Student: The target is an Hpt domain-containing protein from Rhodobacterales, with this sequence: MIDWNKVHELREDIGREDFSEVVDLFLEEVELTIAALGNADRSMEHDLHFLKGSASNLGFVAFADLCRQGETAASQGNAGKVNVPEIVGIYRDSKDAFLTDFDLKLAG

The starting binder is an antibody Fv: VH: QVQLVQSGAEVKKPGSSVKVSCKASGYTFNIHAISWVRQAPGQGLEWIGGIIPVFGITNYNAKFQGRVTITVDKSTTTAYMELSSLRSEDTAVYFCARSHVLVKKPGMDVWGQGTTVTVSS VL: DIQMTQSPSSLSASVGDRVTITCKASQSGDINVAWYQQKPGKAPKFLIYANSNLHSGVPDRFSGSGSGTDFTLTISSLQPEDFATYFCQQDYNYRLTFGQGTKLEIK

The two are predicted to dock like this:
Amino acid sequence: MIDWNKVHELREDIGREDFSEVVDLFLEEVELTIAALGNADRSMEHDLHFLKGSASNLGFVAFADLCRQGETAASQGNAGKVNVPEIVGIYRDSKDAFLTDFDLKLAG
Amino acid sequence: QVQLVQSGAEVKKPGSSVKVSCKASGYTFNIHAISWVRQAPGQGLEWIGGIIPVFGITNYNAKFQGRVTITVDKSTTTAYMELSSLRSEDTAVYFCARSHVLVKKPGMDVWGQGTTVTVSS
Amino acid sequence: DIQMTQSPSSLSASVGDRVTITCKASQSGDINVAWYQQKPGKAPKFLIYANSNLHSGVPDRFSGSGSGTDFTLTISSLQPEDFATYFCQQDYNYRLTFGQGTKLEIK
């Protein structure tokens, strides 16, 4: 569900003192993008591209895989076949796992 | 001081490629986006694409998709834009510019000095 | 992609005049607009972000407003150093587009 080695790498890249704040701001942008996913005035492919890149770097490996599959489908003209509820669900599960283990996995 | 310093002017033949560098200093490089913008002589501004260095997330203007690659080297705090299959209409000044943290604060607050790329036969 | 159409394309005004430049987006959405000033041979200078917020160090005679599809940049009392070209820019859905520019000439 979470690749904690990726999370550690991200923390080193951002810096320990800023990590929590930057991650919070980034998750907020991810959630705004998820809420808008499928809106007629947006490109589903562009949204899923952002979500895939974000998920991969946060170590949300299951979420990243669904976003990659959805991006591919959207790029082939099959945006209507993207399972948005499943993407939302896996994000929710990934975020819960991340926050539950955050202090333990990142302690030292 | 926050600075973006770009590589020098380039003269290229049609069909070749150009790679422009943008060295950043004076701020935390990894967490700010870098965009590339060009301006043909006497013309307006045209966004080429951008990258968020910490995530490697790239976004490109569809006009350039397939011909442009934007990369970063985190260890040297340098961004690169490579444009291939050059044509005479790619003659322009190419700018790099920094956006504030992530995508929530739109706008490019710091700009490089520009790199003139001339494509002529 | 969202196109930004600026008007006017050019204008002439006197020192002390109030000047208004507009940008119209080709579609509605949660659009945030930035404004830039560019003098010949120079890189653009950041003026306004998120429709109405003044960037640090920008004189308070500059202001921005708008929402939906219609956005404005206003210079309340034109100064000689304000001769330049002005650009609006939007960033909706991870794609940036600029207006075509407005050339401001001082009479």
């Amino acid at each position: 569900m979470i690749d904690w080695n990726k999370v550690h790498e991200l923390r080193e890249d951002i810096g320990r003192e800023d990590f929590s704040e930057v991650v919070d701001l980034f998750l907020e942008e991810v959630e705004l993008t998820i809420a808008a996913l499928g809106n007629a005035d947006r490109s589903m492919e562009h949204d899923l591209h952002f979500l895939k890149g974000s998920a991969s770097n946060l170590g949300f490996v299951a979420f990243a895989d669904l976003c990659r599959q959805g991006e591919t489908a959207a790029s082939q003209g099959n945006a209507g076949k993207v399972n948005v509820p499943e993407i939302v669900g896996i994000y929710r599960d990934s975020k819960d796992a991340f926050l539950t283990d955050f202090d333990l996995k990142l302690a030292g | 001081q926050v600075q973006l310093v770009q590589s020098g002017a380039e003269v290229k033949k049609p069909g070749s490629s150009v790679k422009v560098s943008c060295k950043a200093s004076g701020y935390t490089f990894n967490i700010h986006a870098i965009s590339w913008v060009r301006q043909a002589p006497g013309q307006g501004l045209e966004w080429i694409g951008g990258i968020i260095p910490v995530f490697g997330i790239t976004n490109y203007n569809a006009k350039f998709q397939g011909r442009v690659t934007i990369t970063v080297d985190k260890s040297t705090t340098t961004a690169y834009m490579e444009l291939s299959s050059l044509r005479s209409e790619d003659t322009a000044v190419y700018f790099c510019a920094r956006s504030h943290v992530l995508v929530k604060k739109p706008g490019m607050d710091v700009w490089g000095q520009g790199t003139t790329v001339t494509v002529s036969s | 992609d969202i196109q930004m159409t600026q008007s006017p394309s050019s204008l002439s005004a006197s020192v002390g005049d109030r000047v208004t430049i507009t940008c119209k987006a080709s579609q509605s959405g949660d659009i945030n607009v930035a404004w830039y000033q560019q003098k010949p041979g120079k890189a653009p200078k950041f003026l306004i972000y998120a429709n109405s917020n003044l960037h640090s160090g920008v004189p308070d005679r500059f202001s921005g407003s708008g929402s939906g599809t219609d956005f404005t940049l206003t210079i309340s009392s034109l100064q000689p150093e304000d001769f330049a070209t002005y650009f609006c820019q939007q960033d909706y859905n991870y794609r940036l587009t600029f207006g075509q520019g407005t050339k401001l000439e001082i009479k």

How does it sit on the target?

Tutor: All the structures and binding effects here are computed predictions, not experimental findings. H: and L: mark the binder's heavy and light chains, target residues have no prefix, and numbering is sequential along each chain.

In CDR-H2, H:Phe55 rests against Leu10, Phe26 and Asn57, and H:Ile57 against Phe50 and Gly53. CDR-H1 meets Asp13 and Ile14, while CDR-H3 reaches Leu25 and Glu28. CDR-L3 lies along the target loop from Asp41 to Ser43 and the helical residues Thr33, His46, Asp47 and Phe50.

Student: Is the effect of L:Y94H on affinity positive, negative, or null?

Tutor: Negative, by prediction, so the starting design remains the parent, the best so far against which each mutant is judged. In CDR-L3, L:Tyr94 hydrogen-bonds to Thr33 and lies against His46 and Phe50. The mutant cannot be placed reliably, but histidine's smaller, more polar ring may cover that surface less well.

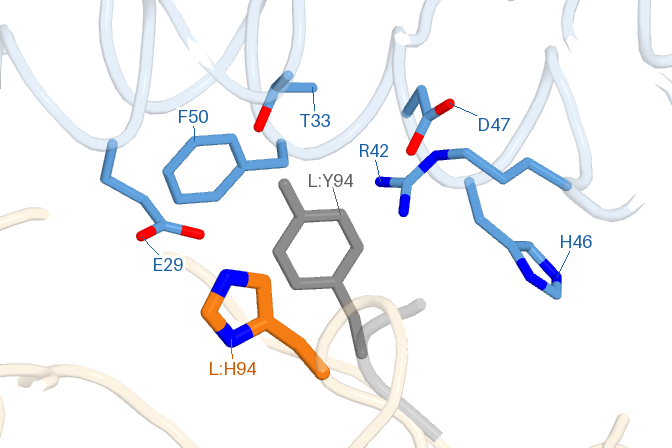
L:Y94H is laid onto the parent's pose, with the old side chain gray, the new one orange, and target residues including Thr33, His46 and Phe50 blue. The close-ups each come from a single predicted structure, whose polar contacts are dashed; the description keeps to bonds found in a majority of the models.

Student: Does H:I57Y leave binding unchanged?

Tutor: No, predicted binding goes down, and the parent stays. H:Ile57 sits against Phe50 and Gly53, where glycine's lack of a side chain allows a close approach to the helix. Tyrosine may be too bulky there, though the mutant's pose is too uncertain to tell.

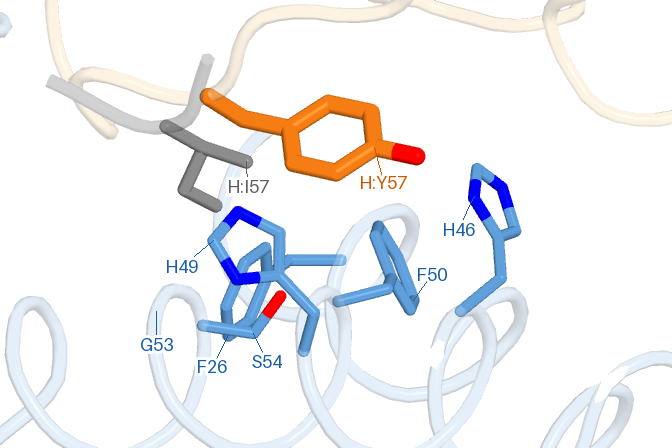
H:I57Y is shown with target residues including Phe50 and Gly53.

Student: What happens to binding if we go with L:R95G?

Tutor: Nothing really; it is predicted to be roughly unchanged, so the mutation is not kept. L:Arg95 in CDR-L3 touches and hydrogen-bonds to His46, whereas glycine makes no lasting contact. The hydrogen bonds from L:Asn93 to Asp47 and L:Tyr94 to Thr33 also go, while H:Phe55 gains Leu58. Arginine seems to bring little net benefit.

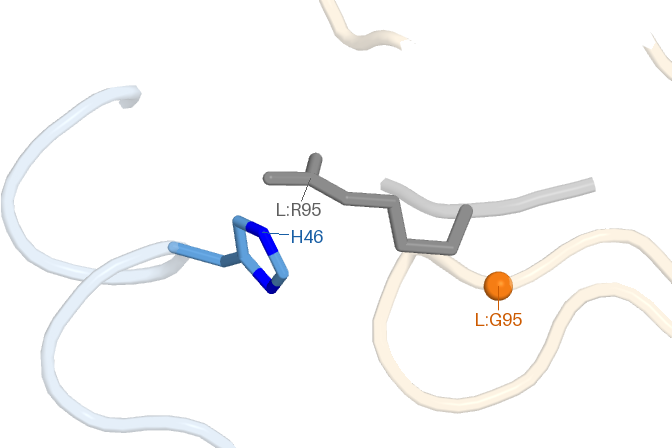
L:R95G is shown beside the target's His46.

Student: Is the effect of L:R95I positive, negative, or null?

Tutor: Positive in the predictions, and this mutant becomes the parent. Isoleucine gives up the hydrogen bond but still leans on His46. A nonpolar side chain plausibly covers the ring, as glycine cannot, without the cost of partly burying a charge.

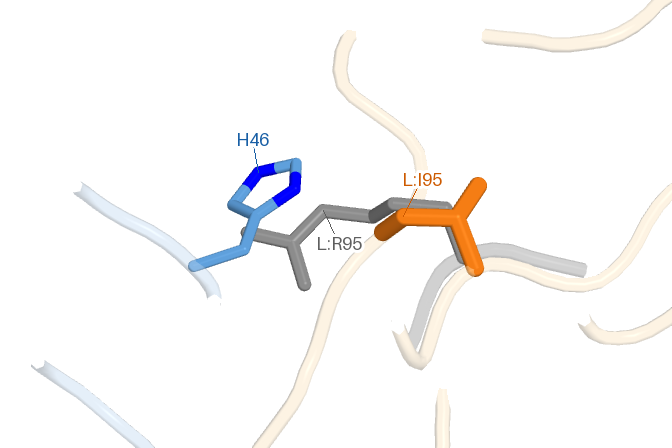
L:R95I is shown beside the target's His46.

Student: Does H:F55T leave binding unchanged?

Tutor: No, modelled binding goes down, so phenylalanine stays. In this parent it nestles among Leu10, Phe26, Ser54 and Asn57, with a backbone hydrogen bond to Asn57. No dependable pose emerges for threonine, which is probably too short to fill the same space.

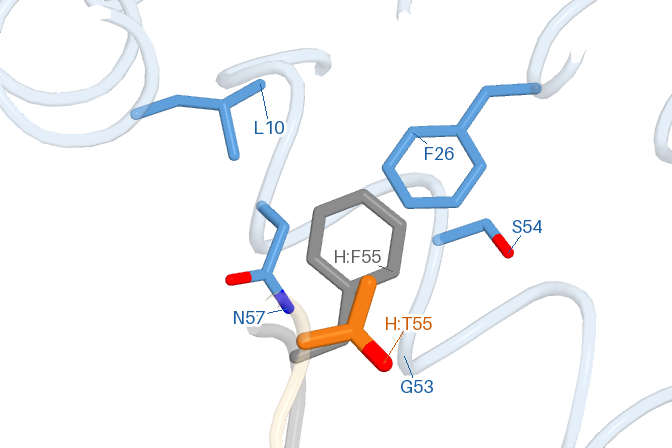
H:F55T is shown with target residues including Leu10, Phe26 and Asn57.

Student: What happens to binding with L:Y94T?

Tutor: It is predicted to get much weaker, and the parent stands. L:Tyr94 here hydrogen-bonds to Thr33 and contacts Phe50, while the mutant's placement is unresolved. Threonine also has a hydroxyl, but it presumably lacks the reach and broad face of the ring.

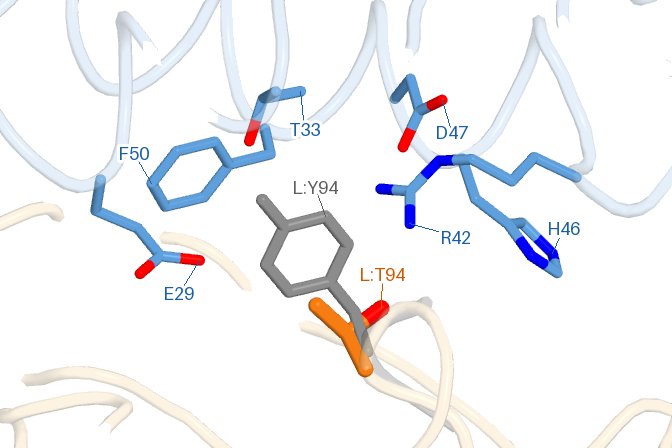
L:Y94T is laid onto the parent's pose near the target's Thr33, Asp47 and Phe50.

Student: Is the effect of H:F55I positive, negative, or null?

Tutor: Strongly negative for computed affinity, so it is dropped. There is no trustworthy pose to inspect. Since isoleucine is also nonpolar, hydrophobicity alone seems insufficient: the site at Leu10 and Phe26 may suit a flat ring better than a side chain that branches next to the backbone, as both isoleucine and threonine do.

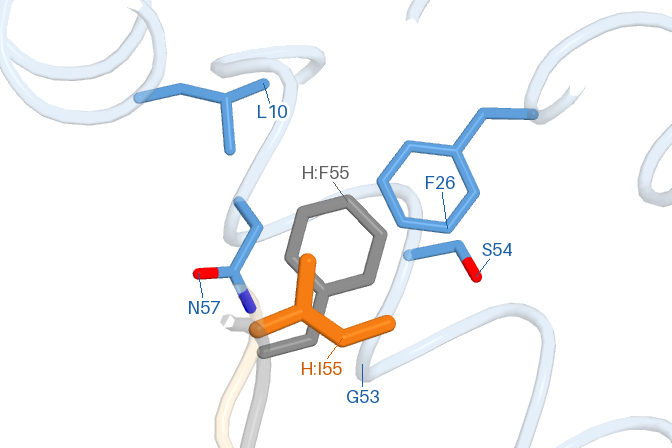
H:F55I is shown with target residues including Leu10, Phe26 and Ser54.

Student: Does L:Y94F leave binding unchanged?

Tutor: Yes, about unchanged in the predictions, and the parent keeps tyrosine. Phenylalanine cannot hydrogen-bond to Thr33, but it rests against Thr33, Asp47 and Phe50. Only the hydroxyl is removed, which suggests that the ring does most of the work.

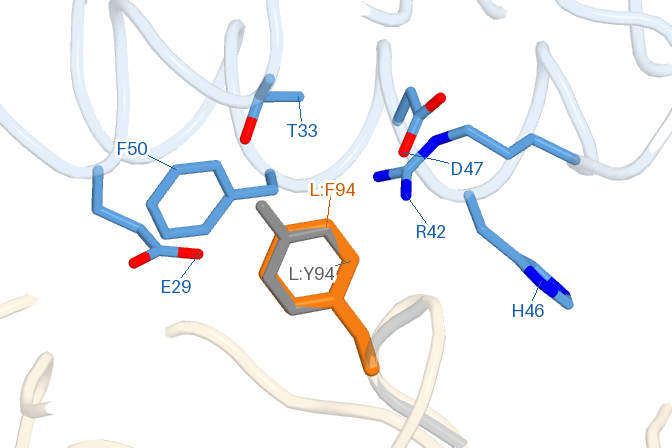
L:Y94F is shown with target residues including Thr33, Asp47 and Phe50.

Student: What happens if we combine H:V54T, H:F55R and L:D91Y?

Tutor: Predicted binding gets much weaker, and none is kept. In the parent, H:Val54 in CDR-H2 only grazes Leu10, Asp13, Ile14 and Asn57, and L:Asp91 in CDR-L3 has no consistent target contact. Replacing the H:Phe55 ring with a charge beside Leu10 and Phe26 is the natural suspect, but the mutant has no reliable pose and the effects cannot be separated.

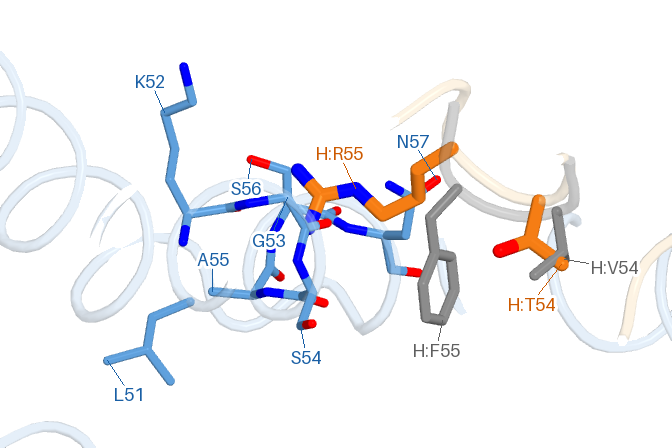
H:F55R and H:V54T are laid onto the parent's pose beside target residues Leu51 to Asn57.

Student: Is the effect of H:N30I positive, negative, or null?

Tutor: Positive for modelled affinity, making this the new parent. In CDR-H1, H:Asn30 hydrogen-bonds to the backbone of Asp13; isoleucine instead settles against Ile14. Elsewhere, H:Leu102 gains contact with Glu29. Covering a nonpolar side chain may be worth more than a hydrogen bond that water could also supply.

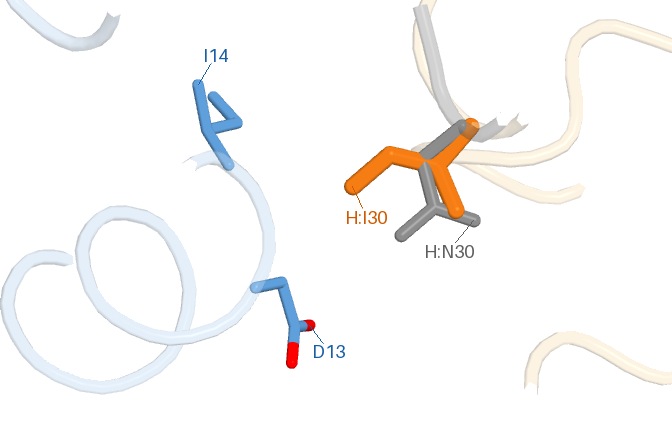
H:N30I is shown with the target's Asp13 and Ile14.

Student: Do H:L102K, H:V103S and L:G29E together leave binding unchanged?

Tutor: No, predicted binding goes up a great deal, and all three pass into the parent. In CDR-H3, H:Leu102 touches Phe26 and Glu29, whereas lysine lies along Leu25 and forms a salt bridge with Glu28. H:Val103 has no stable contact, but serine hydrogen-bonds to Glu29 through both backbone and side chain. In CDR-L1, L:Gly29 brushes Asp41, and glutamate makes no steady contact.

Elsewhere, H:Ile31 shifts from Val22 to Glu21 and Leu25, H:Phe55 picks up Val22, and framework residue H:Lys74 loses its salt bridge to Asp13. Giving the target's glutamates polar partners is a likely explanation, though no single mutation can take the credit.

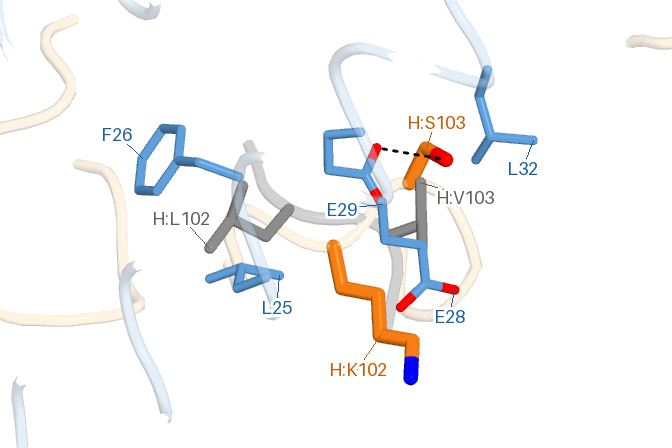
H:L102K and H:V103S are shown with target residues including Leu25, Glu28 and Glu29.

Student: What happens to binding if we go with H:S103R?

Tutor: It is expected to get much weaker, so serine stays. Arginine keeps the backbone hydrogen bond to Glu29, forms a salt bridge with it, and hydrogen-bonds to its backbone and to Thr33. However, it also brings positive charge close to Arg42, while H:Ile52 and H:Val54 lose Phe26 and H:Ile31 loses Leu25. Repulsion and shifted packing may outweigh the gains, including new CDR-H2 contacts with Val22, Leu25 and Ser54.

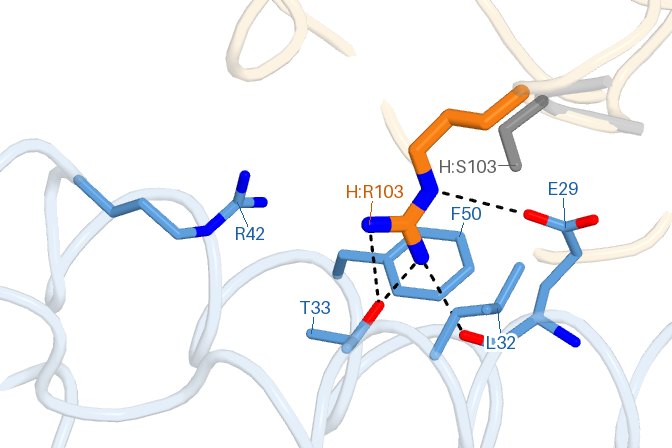
H:S103R is shown with target residues including Glu29, Thr33 and Arg42.

Student: Is the effect of L:I95M positive, negative, or null?

Tutor: Roughly null, as modelled, and isoleucine is retained. Methionine rests on His46 just as isoleucine does, so this spot seems to accept nonpolar side chains of different shapes.

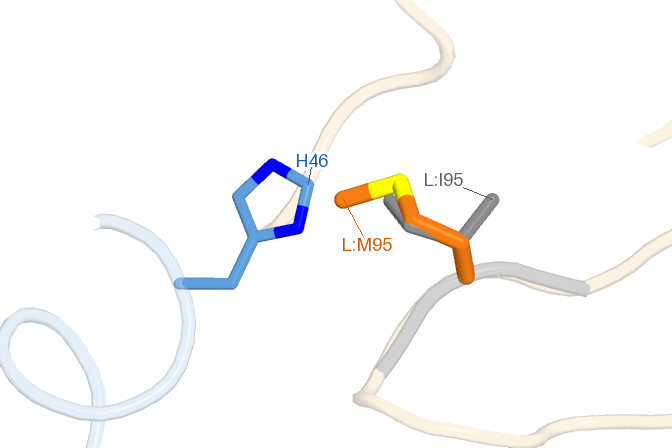
L:I95M is shown beside the target's His46.

Student: Does H:T58Y leave binding unchanged?

Tutor: No, computed binding falls sharply, and the parent stands. The backbone of H:Thr58 in CDR-H2 hydrogen-bonds to His49, while tyrosine has no lasting hold on the target. H:Ile52 and H:Val54 also lose Phe26, and H:Phe55 loses Leu10, despite new heavy-chain contacts with Val22, Leu25 and Glu29. Tyrosine has the same backbone atoms, so its bulk probably acts by displacing the loop.

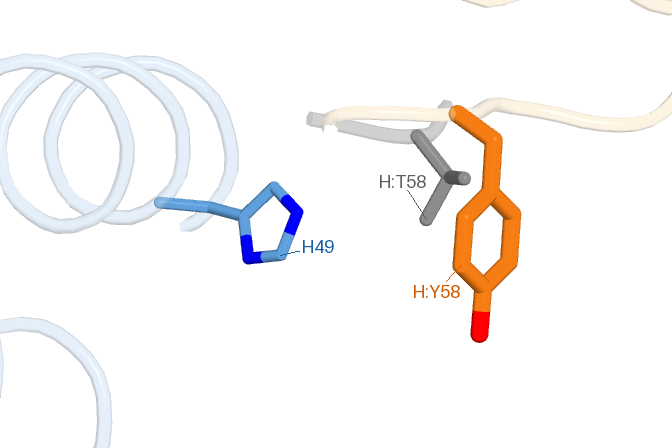
H:T58Y is shown beside the target's His49.

Student: What happens to binding with L:Y94D?

Tutor: It gets much weaker in the predictions, so tyrosine stays. L:Tyr94 hydrogen-bonds to Thr33 and covers His46, Asp47 and Phe50, and aspartate maintains none of this. Some heavy-chain contacts rearrange too, with H:Lys102 leaving Leu25. A short carboxylate is likely a poor partner for Phe50 and may be repelled by Asp47.

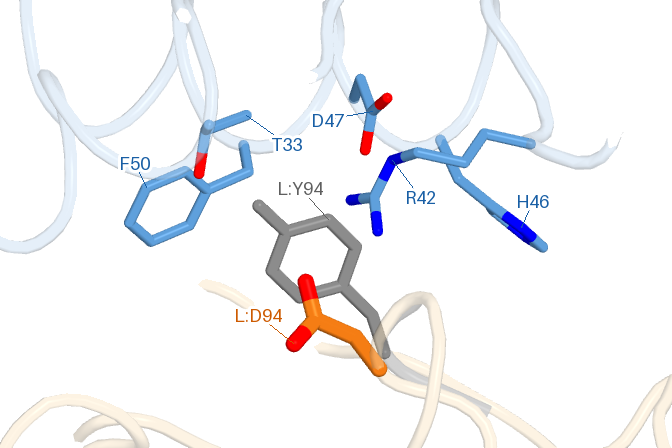
L:Y94D is shown with target residues including His46, Asp47 and Phe50.

Student: Is the effect of H:S103Y positive, negative, or null?

Tutor: Strongly negative, by prediction, and it is not kept. Tyrosine preserves the backbone hydrogen bond to Glu29 and reaches Leu32, but serine's side-chain bond to Glu29 is gone. H:Ile31 also loses Glu21, and H:Phe55 loses Val22. Taken with arginine, this suggests that the position suits a small hydrogen-bond donor.

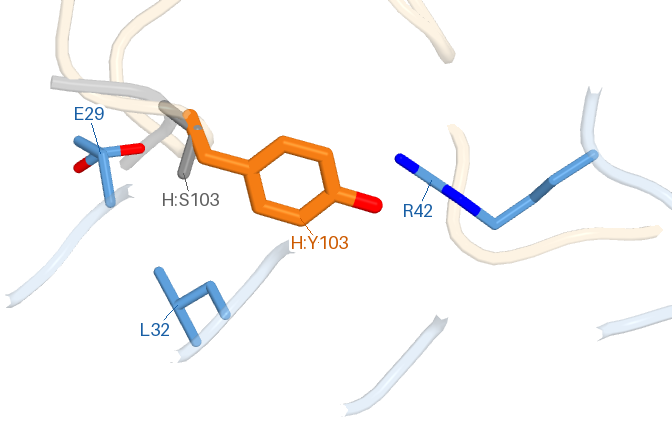
H:S103Y is shown with the target's Glu29, Leu32 and Arg42.

Student: Does H:I31V leave binding unchanged?

Tutor: Yes, predicted binding is about the same, and the parent keeps isoleucine. Either side chain at this CDR-H1 position touches Glu21 and Leu25, so the extra carbon appears to add little.

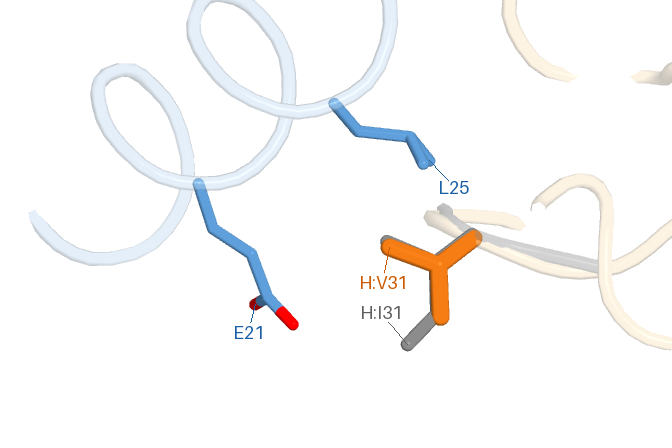
H:I31V is shown with the target's Glu21 and Leu25.

Student: What happens if we combine H:T58N, H:V101Q and L:Y92E?

Tutor: Modelled binding gets much weaker, and none is carried forward. In the parent, H:Thr58 bonds through its backbone to His49, H:Val101 in CDR-H3 sits against Leu25 and Phe26, and L:Tyr92 in CDR-L3 lies over Asp41 and Arg42, hydrogen-bonding to Asp41. Glutamine may be too polar for its patch, and glutamate may repel Asp41. With the mutations combined and the pose uncertain, the cause stays open.

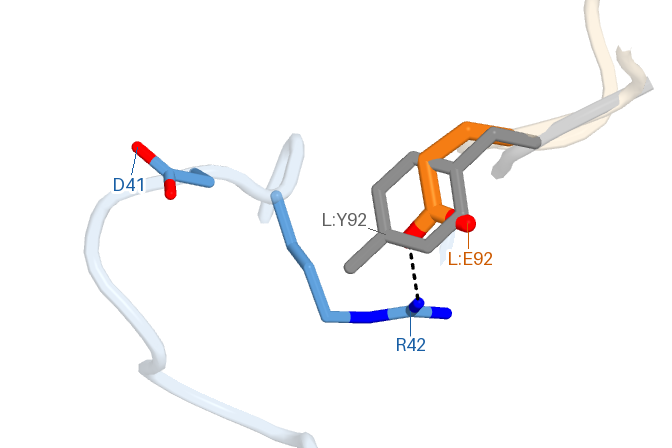
L:Y92E is shown with the target's Asp41 and Arg42.

Student: Which design is best overall?

Tutor: The one carrying H:N30I, H:L102K, H:V103S, L:G29E and L:R95I, which is predicted to bind far better than the start. Its interface is modelled with confidence, and H:Ile30 now rests against Asp18 rather than Ile14.

Its sequence is: VH: QVQLVQSGAEVKKPGSSVKVSCKASGYTFIIHAISWVRQAPGQGLEWIGGIIPVFGITNYNAKFQGRVTITVDKSTTTAYMELSSLRSEDTAVYFCARSHVKSKKPGMDVWGQGTTVTVSS VL: DIQMTQSPSSLSASVGDRVTITCKASQSEDINVAWYQQKPGKAPKFLIYANSNLHSGVPDRFSGSGSGTDFTLTISSLQPEDFATYFCQQDYNYILTFGQGTKLEIK

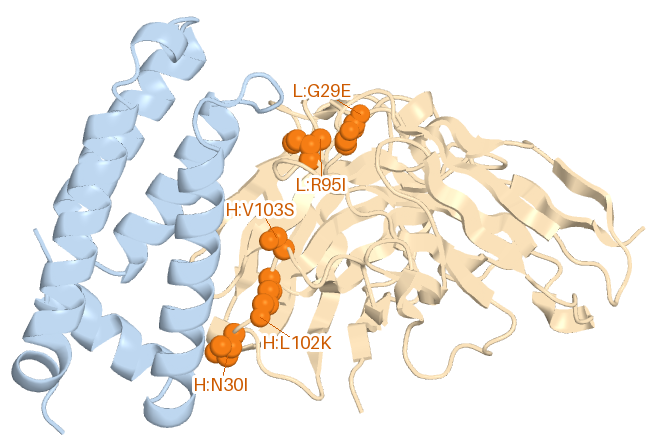
The whole final complex is shown with the target pale blue, the binder pale orange, and side chains that differ from the start as orange spheres.

Student: So what does this target want from a binder?

Tutor: The predictions favor large aromatic anchors: H:Phe55 among Leu10, Val22 and Phe26, and tyrosine or phenylalanine at L:94 against Phe50. Around them they favor aliphatic side chains, as in H:Ile30, H:Ile57, isoleucine or valine at H:31, and isoleucine or methionine at L:95 over His46. The best design meets Glu28 and Glu29 with H:Lys102 and a small donor, H:Ser103, and keeps H:Thr58 bonded to His49 and L:Tyr92 to Asp41.

They disfavor smaller or more polar replacements for either anchor, tyrosine at H:57 or H:58, and bulky residues at H:103, even ones that make new contacts.